# Editing a minibinder against a Cytophagales ABC transporter ATPase

The target was an ABC transporter ATPase from Cytophagales, possibly a single domain of it.

Target sequence: MLIPFNKMPDYARIWVYQANKNLSEAEVNYIQQNLENQVNQWAAHGADLMGAVQILHNRFVLVAVDEMHNQASGCSIDASTRWLKDLGAEMNIDFFNRSIAFVDNDQIQTVEMLKIKPLVAEGILTPDTLIFNNLVPNIGEFKNAWQVSAINSWMKRYFQTATI

Starting binder sequence: MSYRDLLTPEQRAAFLRLYRRYKREGATRRRFFNAAMRFIQREVPIDQAQPVTAAIQAFIRSDPAFRELRRRH

Computed backbone of the complex, before any changes:
């Protein structure tokens, strides 16, 4: 069953999917409606799940589920993955993009892992750069640590100097 | 719609404290925008985050204190 995202408890499981492109307004609206319909139609084995969907920054697709009501928690992971795979095939969009998203000049940019060092050397990625940790497991962690400065993340090693 | 209309009184007061601090410190537009993004993440409900972000971006772009350096130089 679909509920407003702001009604989801902090312990609710979240998945953050990342598109391989900036999404147009029309694409955002279509994705939102499609996934909300999937949440409304979804029935766990013998009980309804409470779910929410939100697209942020024309790139991130958020799916949250309250597992306290579920009787088939393994099915919720498979279902959201399948929805995004099917929708991606229909729209020719990869929602499983693994590039590192970061903020540059108030825009979302991405970089492949192997290209991080050059961007640091060029001063494009700095300790203050906001990056997106899409691996946050629940809404509470999303609120606290989804966007984090590069120096306060796994990227801190790129800014440690080998000085005397 | 103004960002002021999209925030609660408590959120608006917190954002204004952030704005005044960064302005006083002479921060760049980039640094203040990054701070505003983190403020939204912490203080604004997720389903309201996109319209609030758009409104705050518009505010920052129009504010003389945070305009692009090339327009000042």
């Amino acid at each position: 069953m679909l509920i407003p995202f702001n009604k989801m408890p902090d312990y609710a499981r979240i998945w953050v999917y990342q598109a391989n492109k900036n999404l147009s307004e029309a694409e955002v609206n279509y994705i939102q409606q499609n996934l909300e319909n999937q949440v409304n139609q979804w029935a766990a084995h013998g009980a309804d799940l409470m779910g929410a969907v939100q697209i942020l920054h024309n790139r991130f697709v958020l799916v949250a589920v309250d597992e306290m009501h579920n009787q088939a928690s393994g099915c919720s992971i498979d279902a959201s993955t399948r929805w995004l795979k099917d929708l991606g095939a229909e729209m020719n969009i990869d929602f499983f993009n693994r590039s590192i998203a970061f903020v540059d000049n108030d825009q979302i940019q991405t970089v492949e892992m192997l290209k991080i060092k050059p961007l640091v050397a060029e001063g494009i990625l700095t300790p203050d750069t906001l990056i997106f940790n899409n691996l946050v497991p629940n809404i509470g962690e999303f609120k606290n640590a989804w966007q984090v400065s590069a120096i306060n993340s796994w990227m801190k090693r790129y800014f440690q100097t080998a000085t005397i | 719609m103004s960002y002021r209309d999209l925030l609660t009184p408590e959120q608006r007061a917190a954002f204004l404290r952030l704005y005044r601090r960064y302005k006083r410190e002479g921060a760049t537009r980039r640094r203040f925008f990054n701070a505003a993004m983190r403020f939204i993440q912490r203080e604004v409900p997720i389903d309201q985050a996109q319209p609030v972000t758009a409104a705050i971006q518009a505010f920052i772009r129009s504010d003389p204190a945070f305009r692009e350096l090339r327009r000042r130089h």

All structures and outcomes here were predicted by computation, and none was measured experimentally.

## 1. Q41A+L69F

Introduced into the starting binder, Q41A+L69F produced a loss in predicted binding. Q41, on helix 2, had rested against target K143, W146 and Q147 and hydrogen-bonded to the Q147 backbone; alanine only grazed this patch. In a binder loop, F69 reached target N105, whereas leucine had lacked a steady partner. The starting binder remained the working design.

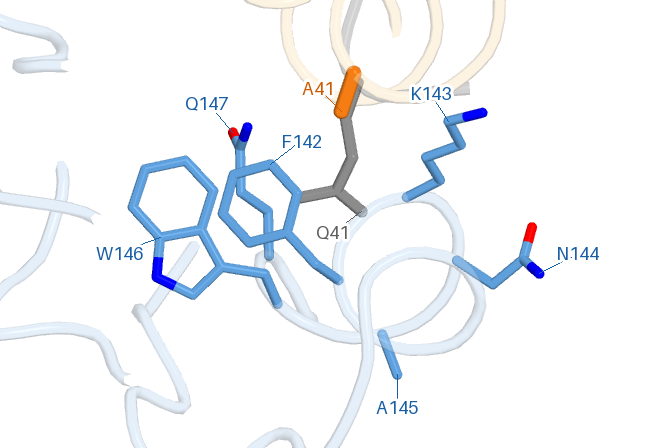
Q41A beside target K143, W146 and Q147, with the old side chain gray, the new one orange and target residues blue. Only one of the repeated predictions is pictured each time, with dashes for its possible hydrogen bonds; some don't hold up in repeat predictions, and the text doesn't count them.

## 2. Q41A

Q41A alone weakened predicted binding. Alanine again gave up the hydrogen bond to target Q147 and most of the surrounding packing. New contacts elsewhere, including a bond from binder R42 to target N144, did not compensate, suggesting that glutamine's reach and polar tip mattered.

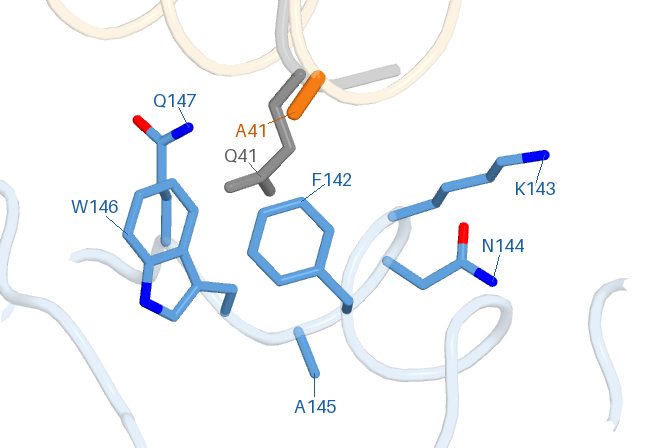
Q41A against the target stretch from F142 to Q147.

## 3. F33N

No effect on affinity was expected from F33N. The helix 2 phenylalanine had lain against target V103 and D106, which asparagine scarcely reached. The ring therefore seemed dispensable, but the edit offered no gain and was not kept.

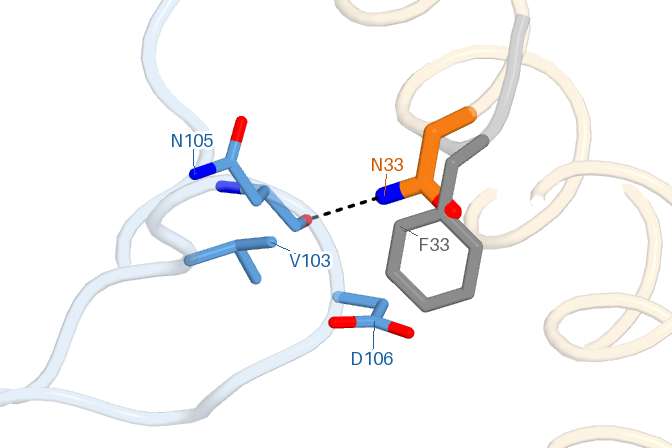
F33N near target V103, N105 and D106.

## 4. F33I

For F33I, the predicted call was much worse. The mutant could not be placed reliably on the target, leaving nothing to compare with the old contacts to target V103 and D106. Since asparagine was tolerated, losing the ring was an unlikely cause; perhaps isoleucine's branching near the backbone suited this helical site poorly.

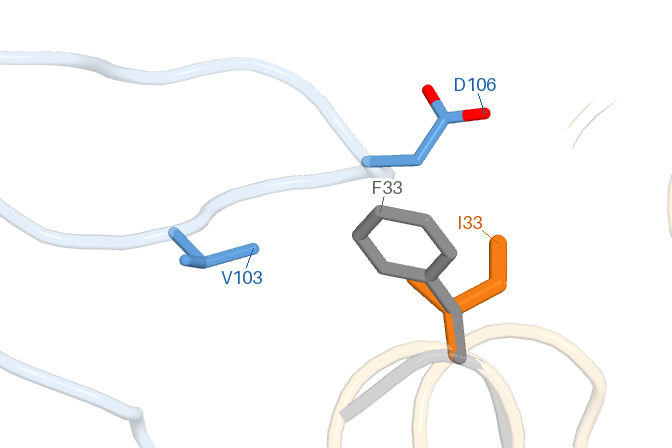
F33I laid onto the earlier design's pose, near target V103 and D106.

## 5. Q50F

Computationally, the Q50F mutant bound far less favorably than the working design. Q50, on helix 3, had only brushed target L56, H57 and N58, yet phenylalanine left no trustworthy binding arrangement. Light contact may not have meant room for a rigid, nonpolar ring.

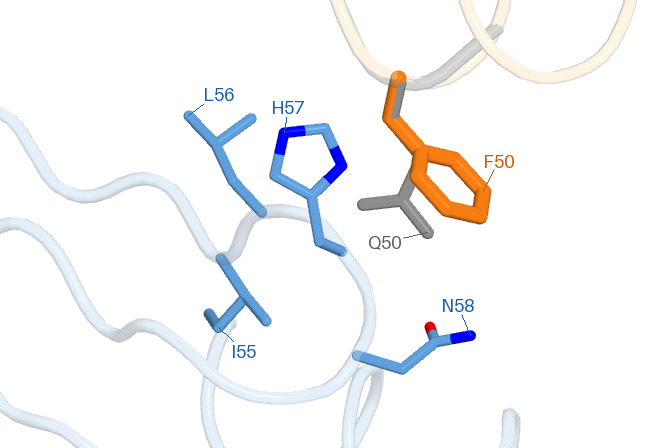
Q50F laid onto the earlier design's pose, near target I55, L56, H57 and N58.

## 6. A49Y

With A49Y applied, predicted binding went up. The helix 3 alanine had hardly reached target L56, whereas tyrosine settled against L56, F142 and W146, plausibly covering a hydrophobic patch that a methyl group could not. Binder M37 and Q41 also gained hydrogen bonds, although I46 lost contact with target Q54. This mutant became the working design.

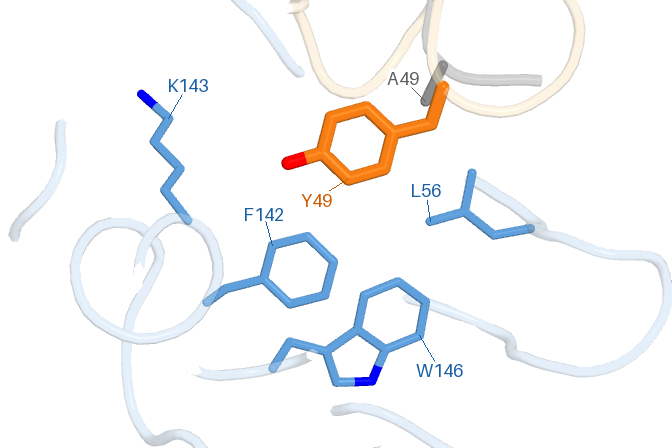
A49Y among target L56, F142, K143 and W146.

## 7. N34E+R61F

Introduced into the working design, N34E+R61F produced a large loss in modelled binding. On helix 2, N34 had hydrogen-bonded to the backbone of target D128; glutamate merely leaned on T129 and L130. On helix 3, F61 gave up arginine's salt bridge to target D106 and found no lasting partner. Binder R30 also lost polar links to target T126 and D128. Either edit could have been responsible.

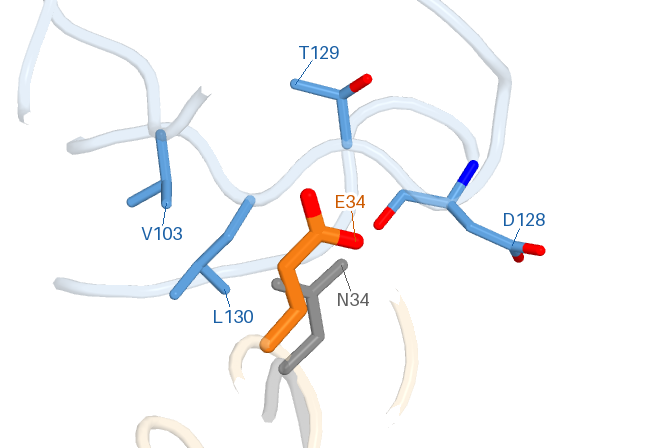
N34E near target V103, D128, T129 and L130.

## 8. Q50N

Q50N improved predicted binding. In the working design, Q50 had come to hydrogen-bond with target H57. Asparagine, one methylene shorter, bonded to the backbone of both I55 and H57 and nestled against L56. The shorter amide probably fitted this stretch of target backbone better, offering polar groups that phenylalanine had lacked. Q50N was carried forward with A49Y.

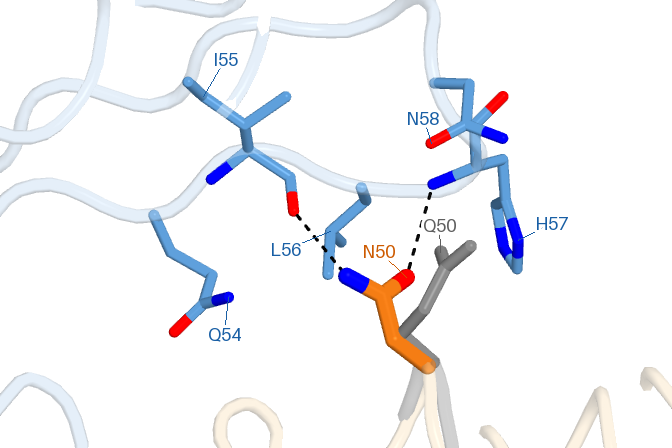
Q50N along the target stretch from Q54 to N58.

## 9. F33S+I46F

The expected effect of F33S+I46F on affinity was detrimental. S33 lost target V103 and only skimmed D106. On helix 3, F46 kept target F5 and F142 but exchanged K143 for L62. Binder D47 lost its packing with target N6, and hydrogen bonds rearranged elsewhere. The earlier tolerance of F33N hinted that the bulkier F46 was the problem, but neither edit was tested alone.

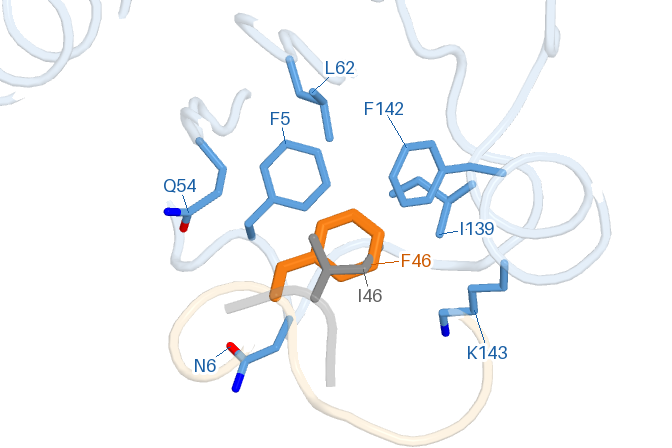
I46F among target F5, L62, F142 and K143.

## 10. P45Y+N50W

The computed call on P45Y+N50W was far worse. P45, in a binder loop, had made only glancing contact with target N6, while N50 had bonded to the backbone of target I55 and H57. No reliable complex emerged. Tryptophan's bulk echoed Q50F, though replacing proline might also have unsettled the loop.

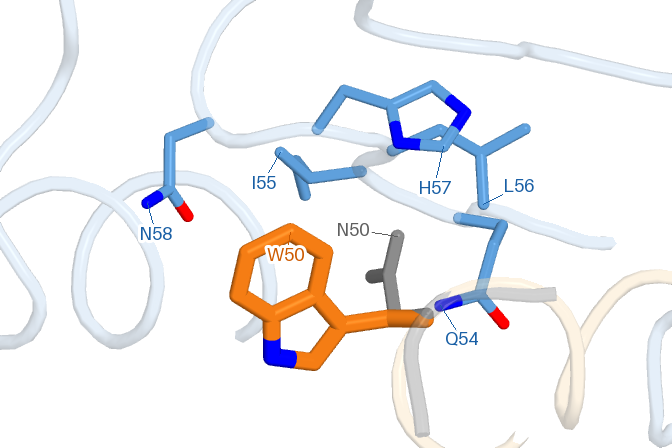
N50W near target I55, L56 and H57.

## 11. R30N+M37H

Computationally, the binder carrying R30N+M37H bound more favorably than the working design. Both edits lay on helix 2. R30 had engaged target T126, D128 and T129; asparagine instead hydrogen-bonded with N105. M37 had touched target H57, V103, L130 and Q147; histidine kept V103 and made a side-chain hydrogen bond to Q147.

Binder F33 also switched from target V103 to N105, and N34 moved its bond from the D128 backbone to that of V103. This new polar network apparently outweighed the lost salt bridge to D128, though neither edit could be credited alone. Both entered the working design.

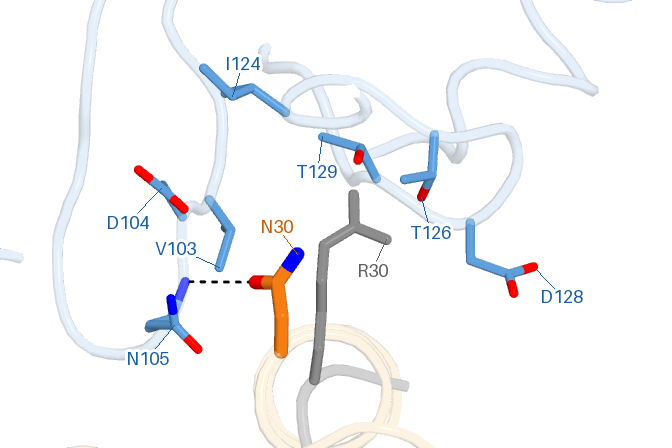
R30N with target V103, N105, T126, D128 and T129.

## 12. N34D

With N34D applied, predicted binding went down sharply. N34 had hydrogen-bonded to the backbone of target V103 and L130, whereas aspartate simply rested on L130. Binder N30 also lost part of its hold on target N105. Aspartate matches asparagine in size, so its missing hydrogen-bond donor, or its negative charge near target D128, was the likelier cause.

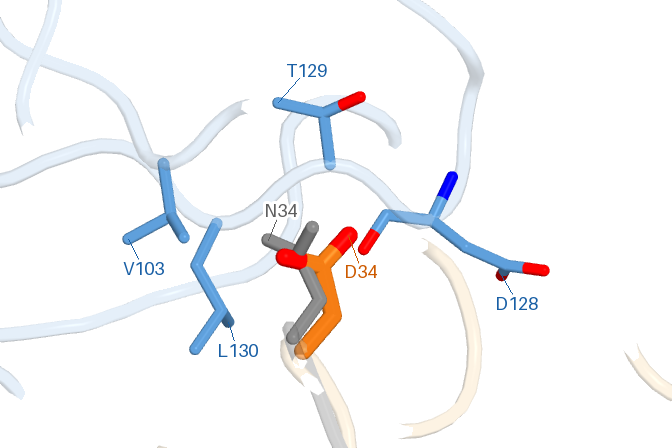
N34D beside target V103, D128, T129 and L130.

## 13. H37I

Introduced into the working design, H37I produced a large loss in predicted binding. Isoleucine traded histidine's contact with target V103 and hydrogen bond to Q147 for packing against L130. Binder N30 and F33 both lost contacts with target N105, suggesting that histidine had helped position this part of helix 2.

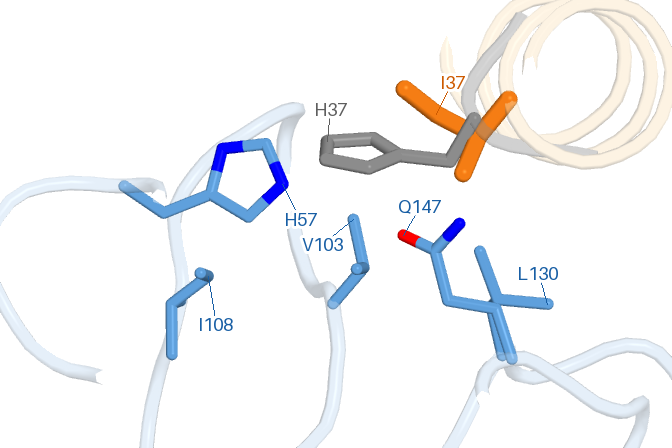
H37I among target V103, L130 and Q147.

## 14. N34Y

N34Y weakened modelled binding. Tyrosine spread across target V103, D128, T129 and L130 and retained a hydrogen bond to the V103 backbone, but lost asparagine's bond to L130. Broader packing seemed a poor exchange for that polar link.

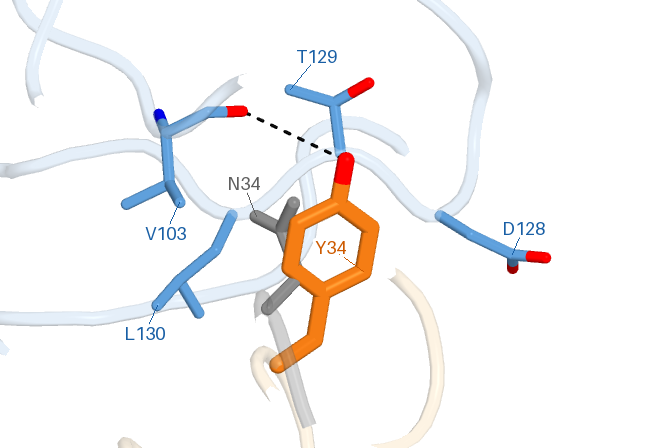
N34Y near target V103, D128, T129 and L130.

## 15. N34F

The expected effect of N34F on affinity was strongly detrimental. Phenylalanine covered the same target residues as tyrosine but kept none of asparagine's bonds to the target backbone. Binder N30 also loosened from target N105, and Q41 lost a bond to target Q147. Alongside the milder loss with tyrosine, this pointed to hydrogen bonding as the main role of position 34.

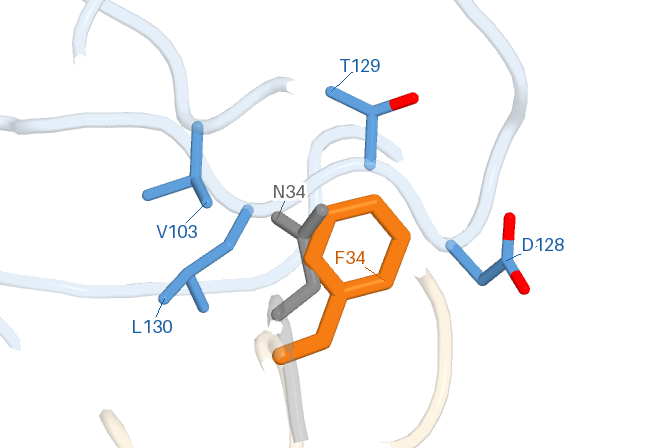
N34F with target V103, D128, T129 and L130.

## 16. Q41L+D47E

For Q41L+D47E, the predicted call was much worse. Leucine lay against target F142, W146 and Q147 but lost glutamine's hydrogen bonds to Q147. On helix 3, E47 stayed against target F5 and N6, now bonding to their backbone. The binder shifted, and its N30 and F33 lost contacts with target N105. Harm from removing the Q41 amide would agree with Q41A, but the longer E47 may have contributed.

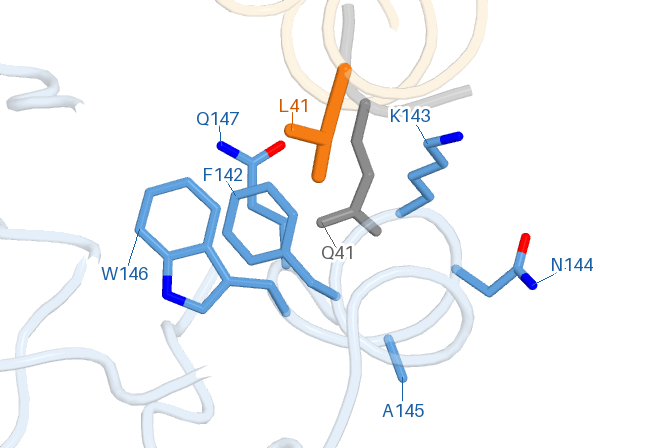
Q41L beside target F142, W146 and Q147.

## The final design and what the target wants

The best design carried R30N+M37H+A49Y+Q50N. It was predicted to bind far better than the starting binder, with a confidently modelled interface.

Final sequence: MSYRDLLTPEQRAAFLRLYRRYKREGATRNRFFNAAHRFIQREVPIDQYNPVTAAIQAFIRSDPAFRELRRRH

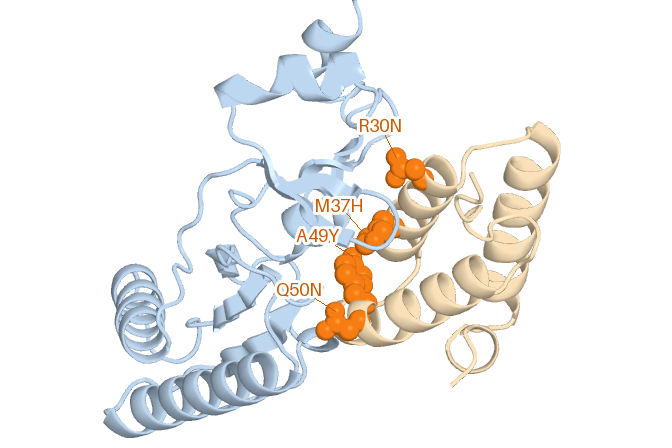
The final complex, with the target pale blue, the binder pale orange and side chains that differ from the start as orange spheres.

On binder helix 2, the predictions favored neutral, hydrogen-bonding side chains: N34 facing the backbone of target V103 and L130, Q41 facing target Q147, and the jointly introduced N30 and H37 reaching target N105 and Q147, respectively. On helix 3, they favored an aromatic Y49 against target L56 and W146, beside a short amide, N50, bonded to the backbone of target I55 and H57.

Binder I46 supplied hydrophobic contact with target F5 and F142, and D47 bonded to target N6. Binder R31 and R61 formed salt bridges with target D128 and D106, respectively. None of these was edited alone, so their individual importance remained uncertain.

The predictions argued against large rings at binder position 50, acidic or aromatic residues at 34, isoleucine at 33 or 37, and removing the amide at 41. Added bulk was favored where a small residue faced a hydrophobic patch, and disfavored where it displaced an amide bonded to the target's backbone.